Engineer: The target is nucleotide pyrophosphohydrolase, with this sequence: MSKHPIPGWLRSQFSRIEDEVQKLGPCGVFTQMRTVTQTYFEQQAEAAQPPALGGDLEVLGVAAYVNQCNGQFVLKRELDTDNFPEFWDKLVFLKDASALFAPLQAEIKRQDQELDDRAQWDTAQIKVIHGLNDDVAKLKARRDELEGLLRIVRGKLSFGPDDVISIDAALSKTAGSEQ

The starting minibinder is: SSSKKEKLELTEEQKKIKKELLELMEESKEMIKEILADDSLSPDEFLPKMLKQFDKIEKYMRMVEKFKLLDDEEVKEVKKKLEKVALAFLKKVL

Folding the sequences together gives this model.
Amino acid sequence: MSKHPIPGWLRSQFSRIEDEVQKLGPCGVFTQMRTVTQTYFEQQAEAAQPPALGGDLEVLGVAAYVNQCNGQFVLKRELDTDNFPEFWDKLVFLKDASALFAPLQAEIKRQDQELDDRAQWDTAQIKVIHGLNDDVAKLKARRDELEGLLRIVRGKLSFGPDDVISIDAALSKTAGSEQ
Amino acid sequence: SSSKKEKLELTEEQKKIKKELLELMEESKEMIKEILADDSLSPDEFLPKMLKQFDKIEKYMRMVEKFKLLDDEEVKEVKKKLEKVALAFLKKVL
């Protein structure tokens, strides 16, 4: 059976987690696996310089110079291009510029996909939370109704001493629980 | 709480939410199995996919526990299935 290759640091962390499976339980195991994997990516991000997305424009070779005022072209530096640089634009080959920006476009596509995944997860969480809040409200209303009925019955019937104590304790706790 | 095990009497809305959470958990477990079976993934592809599923399972279990949607026997069964998935992952990477 083939094994997925993983970084050595992560392998050692997963080996530690395997040794502790019974102590941690299944939920603890998944929490630890998430934590060490996330720590690995955070360590990789801290060690990296910010990625050179789009690259440095200075690496592009200058193909020509064009005079902004009259459209004149020159292929190499001359006294006018050096003495009055504000009059001259640098031209580059489109192919070289396109290759320089390709990594940036790839990163944008990756980030768009991640945002879509996060939005889907957020929507699922919101649905669950709203449904559970509705259920809590309904259960609270049922409890209030049952409390009301118990107060009526308590006032109309005779009970043994132990039952009186239990009923009265339950009614006191319910009245205090709505803060 | 009392010394007795808590009985779960769920409303119809709670039953629906419980069903949805259990289905989402099963989907995540199946996704893990698919990721583990795909031997063509590089570490740069494999680890982010697994991290996403670890995060989902942790969140689902926190919701189940926080809102007490499962009784003790159901929690045992869910945990047993999760342990099998965790051990399958560990066997595949170790």

Analyst: All structures and binding outcomes here are predictions from modeled interfaces, not measurements.

Engineer: What does the first step, Glu13Leu with Phe89Tyr, do?

Analyst: It is predicted to impair binding, so neither substitution stays. In binder helix 1, leucine lies against target Asp135 and Leu139 but gives up glutamate's salt bridge to target Lys138, a possible cause. Tyr89, in helix 3, keeps phenylalanine's contacts with target Phe14 and Met33.

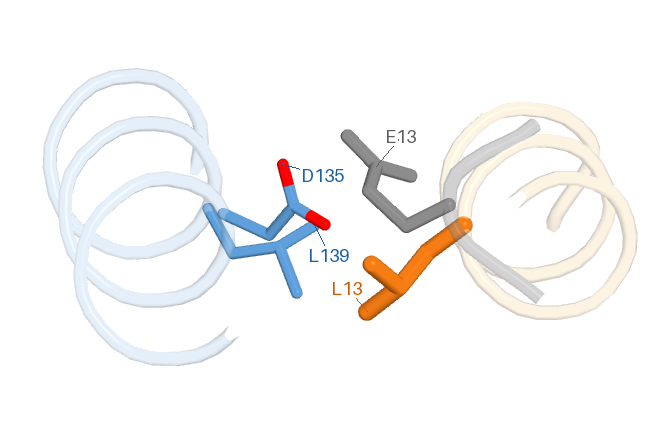
Glu13Leu beside target Asp135 and Leu139, with the old side chain gray, the new one orange and target residues blue. Only one of the repeated predictions is pictured each time, with dashes for its possible hydrogen bonds; the text counts only contacts that most of the models share.

Engineer: What about Ala86Glu with Phe89Ser?

Analyst: Predicted binding is greatly impaired, and no reliable bound arrangement emerges. These helix 3 positions originally meet target Phe30, Phe14 and Met33. Adding charge and removing a ring probably both suit that hydrophobic patch poorly.

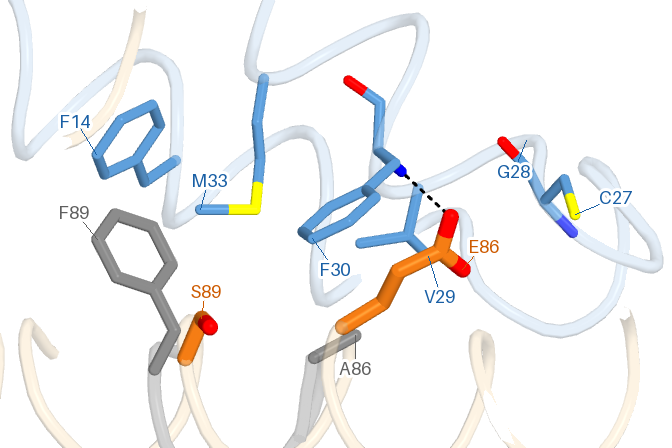
Ala86Glu and Phe89Ser with target Phe14, Phe30 and Met33.

Engineer: And Glu58Tyr with Phe89Tyr?

Analyst: The pair leaves predicted binding about the same and is not kept. In helix 2, Tyr58 still rests against target Thr31 and Arg34, without glutamate's hydrogen bond and salt bridge. Tyr89 again preserves its contacts, which suggests, without proving, that Glu13Leu is behind the earlier loss.

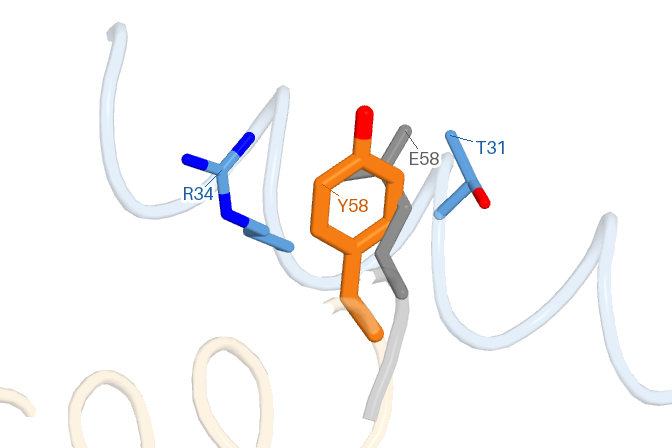
Glu58Tyr with target Thr31 and Arg34.

Engineer: How do Lys52Val, Lys59Arg and Ala86Arg fare?

Analyst: They are predicted to impair binding severely, leaving the binder's placement uncertain. In helix 2, the original Lys52 pairs with target Asp117, and Lys59 lies against target Trp121. Both charged replacements for Ala86 accompany large losses, so crowding or burying charge beside target Phe30 is a plausible cause, though neither is tested alone.

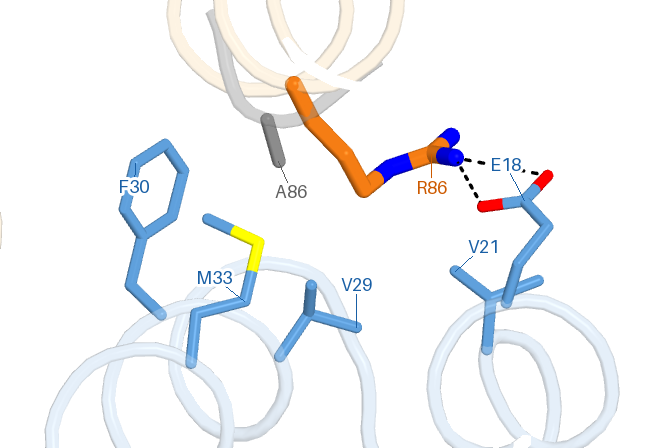
Ala86Arg with target Val29, Phe30 and Met33.

Engineer: What happens with Leu36Lys and Phe54Ala?

Analyst: The prediction is impaired binding. Phe54, in helix 2, spans target Phe30, Met33 and Arg34, whereas alanine reaches only Phe30, probably leaving a gap. Position 36, in helix 1, also loses its backbone hydrogen bond to target His4.

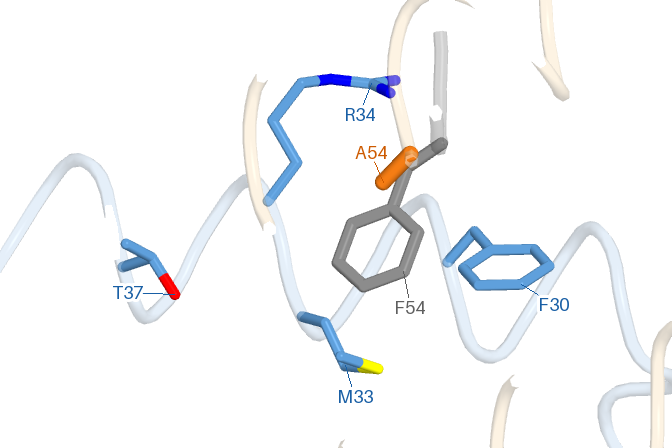
Phe54Ala with target Phe30, Met33 and Arg34.

Engineer: Suppose we combine Gln14Glu, Lys52Glu and Glu58Asp.

Analyst: That is predicted to impair binding. Binder position 14, in helix 1, loses a backbone hydrogen bond to target Asp135. The salt bridges from position 52 to target Asp117 and from 58 to target Arg34 also disappear, although Asp58 still bonds to target Thr31. Any of these losses might contribute.

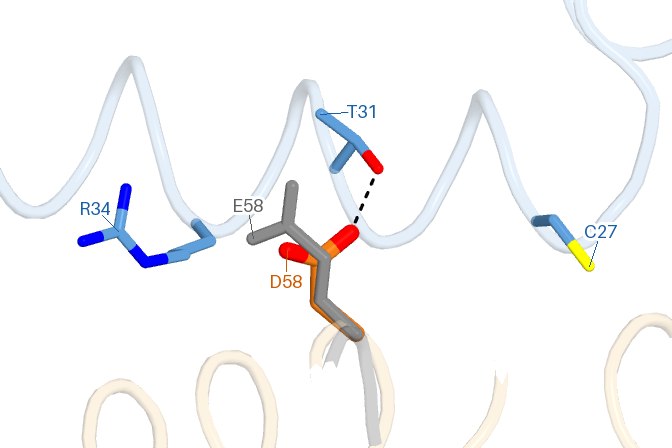
Glu58Asp with target Cys27, Thr31 and Arg34.

Engineer: Next come Pro48Ala and Leu82Phe.

Analyst: Together they are predicted to improve binding, giving the best design so far. Ala48 keeps proline's contact with target Phe41, and Phe82 keeps leucine's with target Phe30. Binder Asp44 gains a hydrogen bond to target Tyr40. Alanine may steady helix 2, and the new ring in helix 3 may fit its aromatic neighbor better, but the effects cannot be separated.

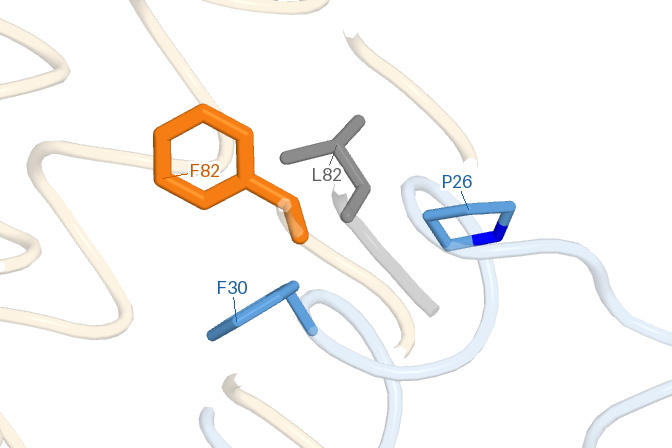
Leu82Phe with target Pro26 and Phe30.

Engineer: On that design, what do Ile17Val and Asp55Arg do?

Analyst: Predicted binding improves again, and both carry forward. Val17, in helix 1, retains the contacts with target Lys127 and Val128. In helix 2, Arg55 still lies against target Arg34, while adding a hydrogen bond to target Gln38 and a salt bridge to target Glu114. Its long, positive side chain may explain the gain, though Val17 could contribute.

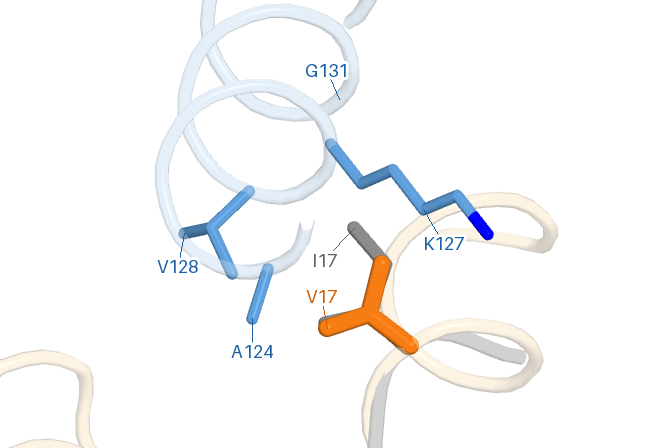
Ile17Val with target Lys127 and Val128.

Engineer: What about Phe54Leu with Glu58Asp?

Analyst: These are predicted to impair binding greatly against the best design so far. Leu54 still meets target Phe30, Met33 and Arg34, and Asp58 keeps its bonds to target Thr31 and Arg34. Binder Asp44 loses some packing, but the contacts hardly explain so large a drop. Both shorter side chains may simply fit less snugly.

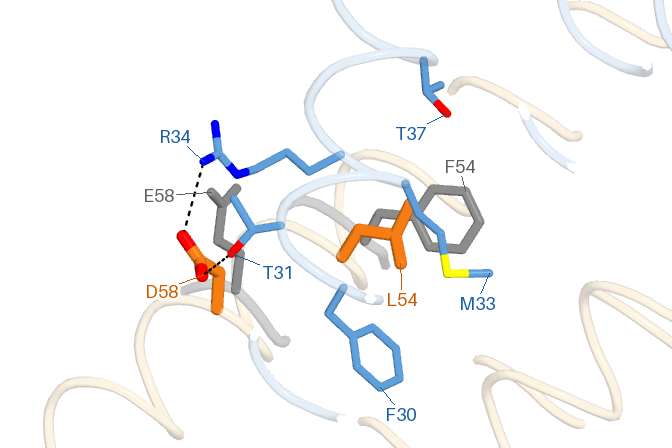
Phe54Leu and Glu58Asp with target Phe30, Thr31, Met33 and Arg34.

Engineer: And Pro43Thr, Met61Leu and Arg62Lys, all in helix 2?

Analyst: The trio is predicted to improve binding and becomes the best design so far. Thr43 keeps proline's contact with target Pro5 and adds packing and a hydrogen bond with target His4, which may help. Leu61 meets target Pro26 and Cys27 as methionine does. Position 62 merely shifts from grazing target Trp121 to grazing Cys27.

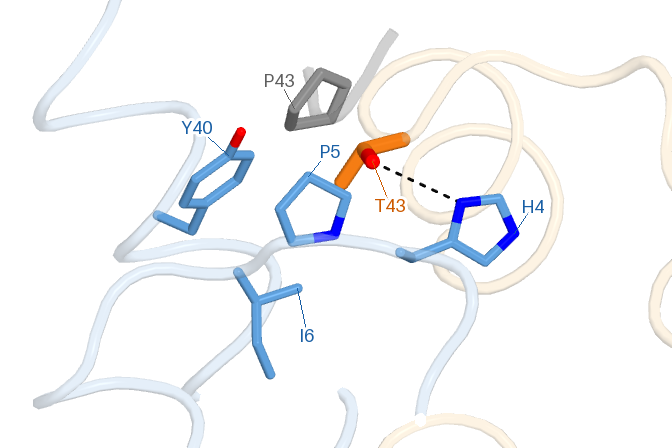
Pro43Thr with target His4, Pro5 and Ile6.

Engineer: Where do Asp44Asn, Phe82Ala and Leu90Phe lead?

Analyst: To essentially unchanged predicted binding, so none is adopted. Asn44 keeps the hydrogen bond to target Tyr40 and adds one to target Gln44. Ala82 nearly loses touch with target Phe30, while Phe90, in helix 3, adds target Ile17 to its contacts. Gains may offset losses, or the ring at 82 may matter little.

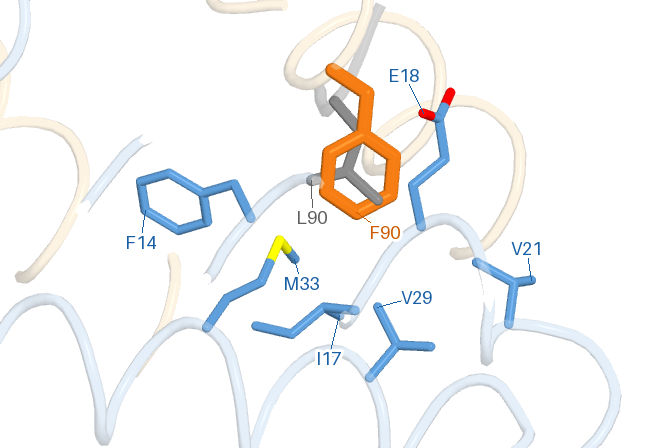
Leu90Phe with target Phe14, Ile17, Glu18 and Met33.

Engineer: How about Phe46Leu, Lys52Ser and Lys92Ser?

Analyst: Predicted binding holds about level, and they are set aside. Leu46, in helix 2, still meets target His4. By now Lys52 only brushes target Asp117, so serine has little to lose. In helix 3, Ser92 replaces glancing contacts with a backbone hydrogen bond to target Ser2.

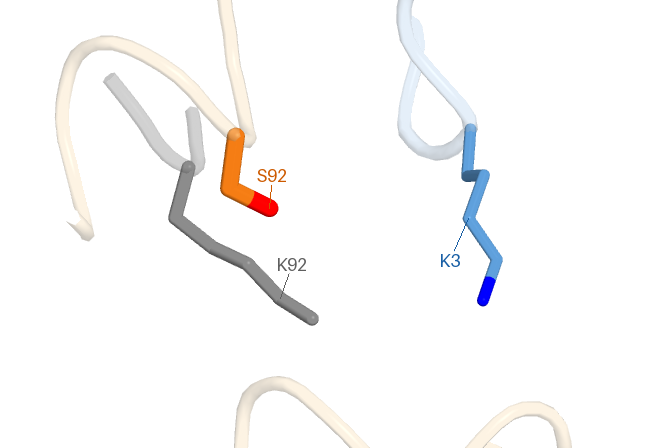
Lys92Ser near target Lys3.

Engineer: What follows from Leu51Ile and Leu90Val?

Analyst: Binding is predicted to be heavily impaired. Ile51, in helix 2, keeps target Arg34, Thr37 and Gln38 but loses Phe41. Val90 keeps target Glu18 but loses Phe14 and Met33. Both remain hydrophobic, so shape and reach probably matter: these side chains branch close to the backbone and miss surfaces that leucine covers.

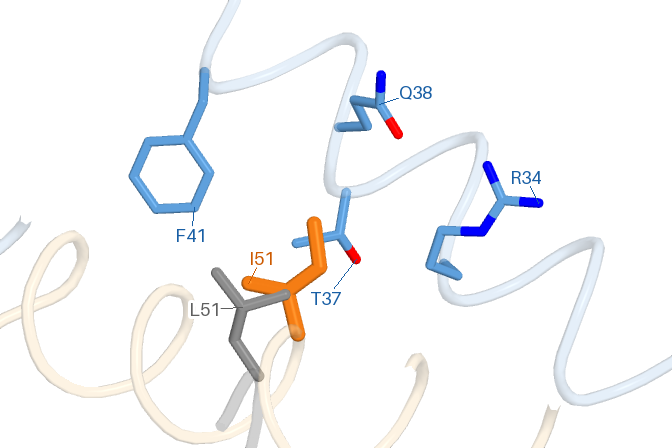
Leu51Ile with target Arg34, Thr37, Gln38 and Phe41.

Engineer: And Thr11Ser with Lys52Glu?

Analyst: They make little difference to predicted binding and are not retained. Ser11, in the loop before helix 1, loses threonine's hydrogen bond to target Asp135. Glu52 puts negative charge near target Asp117. Both positions seem tolerant in this design.

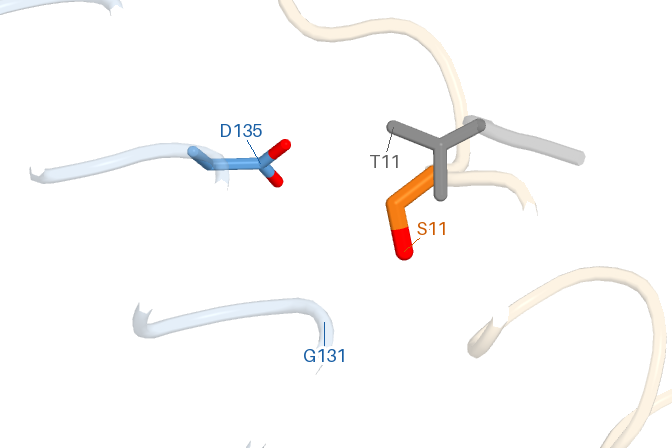
Thr11Ser with target Gly131 and Asp135.

Engineer: What do Asp44Glu, Leu51Glu and Lys56Glu do to helix 2's grip?

Analyst: They are predicted to impair binding. Glu44 loses the hydrogen bond to target Tyr40, and position 56 loses a faint contact with target Gln120. Glu51 hydrogen-bonds to target Gln38 but no longer covers target Arg34 or Phe41. As with isoleucine, losing the Phe41 contact may be costly.

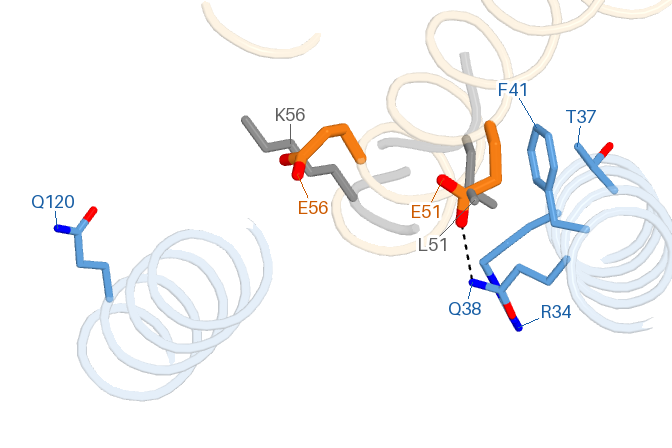
Leu51Glu and Lys56Glu with target Arg34, Gln38, Phe41 and Gln120.

Engineer: What about Leu90Lys with Leu94Val?

Analyst: Impaired binding is the prediction. Lys90 gains a salt bridge to target Asp19 but, like valine, loses target Phe14 and Met33. Val94, at the binder's tip, no longer reaches target Glu18. The new charge pair apparently cannot make up for the lost packing.

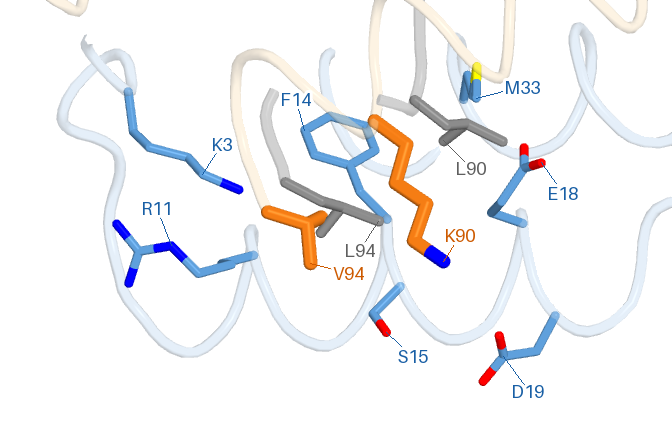
Leu90Lys and Leu94Val with target Phe14, Glu18, Asp19 and Met33.

Engineer: And Phe46His with Lys92Trp?

Analyst: Predicted binding hardly moves, so the best design so far stands. His46 loses the contact with target His4, while Trp92 gains packing and a backbone hydrogen bond there. Binder Thr43 loses its hydrogen bond to the same histidine, suggesting that contacts with this target loop are interchangeable.

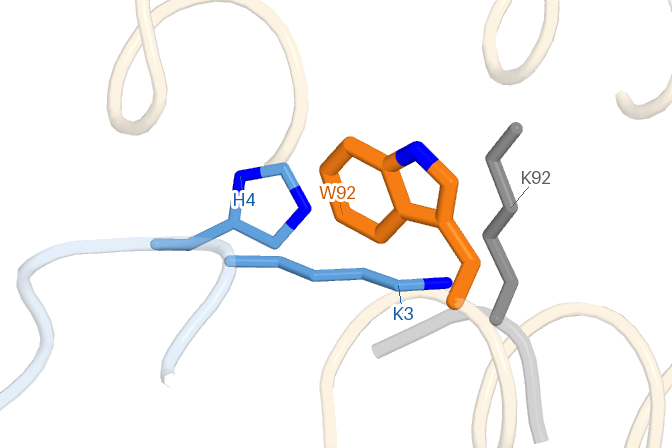
Lys92Trp with target Lys3 and His4.

Engineer: Which design is best overall?

Analyst: The one carrying Ile17Val, Pro43Thr, Pro48Ala, Asp55Arg, Met61Leu, Arg62Lys and Leu82Phe. It is predicted to bind far better than the start, with a confidently modeled interface.

Its sequence is: SSSKKEKLELTEEQKKVKKELLELMEESKEMIKEILADDSLSTDEFLAKMLKQFRKIEKYLKMVEKFKLLDDEEVKEVKKKFEKVALAFLKKVL

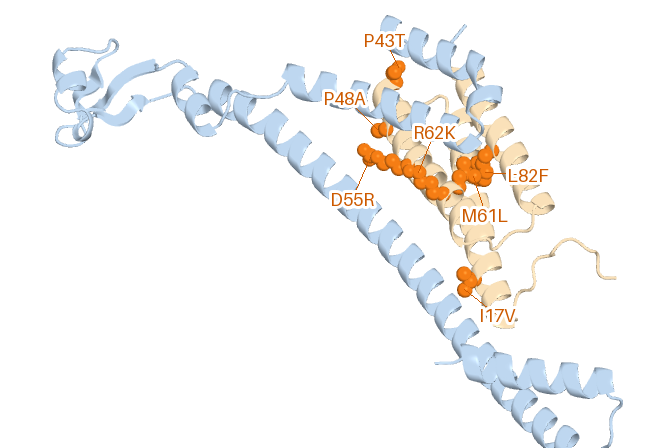
The final complex, with the target pale blue, the binder pale orange and side chains that differ from the start as orange spheres.

Engineer: So what does this target want from a binder?

Analyst: The predictions favor close hydrophobic packing from helices 2 and 3, though the substitutions come in groups, so individual roles are inferred. That means leucine at binder position 51 reaching target Phe41, phenylalanine at 54 over target Phe30 and Met33, and a small, uncharged residue at 86. Target Phe14 and Met33 appear to want an aromatic ring at 89 and leucine or phenylalanine at 90.

Around that core, the predictions favor binder Arg55 facing target Glu114 and Asp117, Glu58 or perhaps tyrosine beside target Thr31 and Arg34, and aspartate or asparagine at 44 bonding to target Tyr40. Binder positions 11, 46, 52 and 92 look forgiving in the improved design. The changes to avoid are charge at 51, 86 or 90, smaller side chains at 54 or 89, and branching near the backbone at 51 or 90.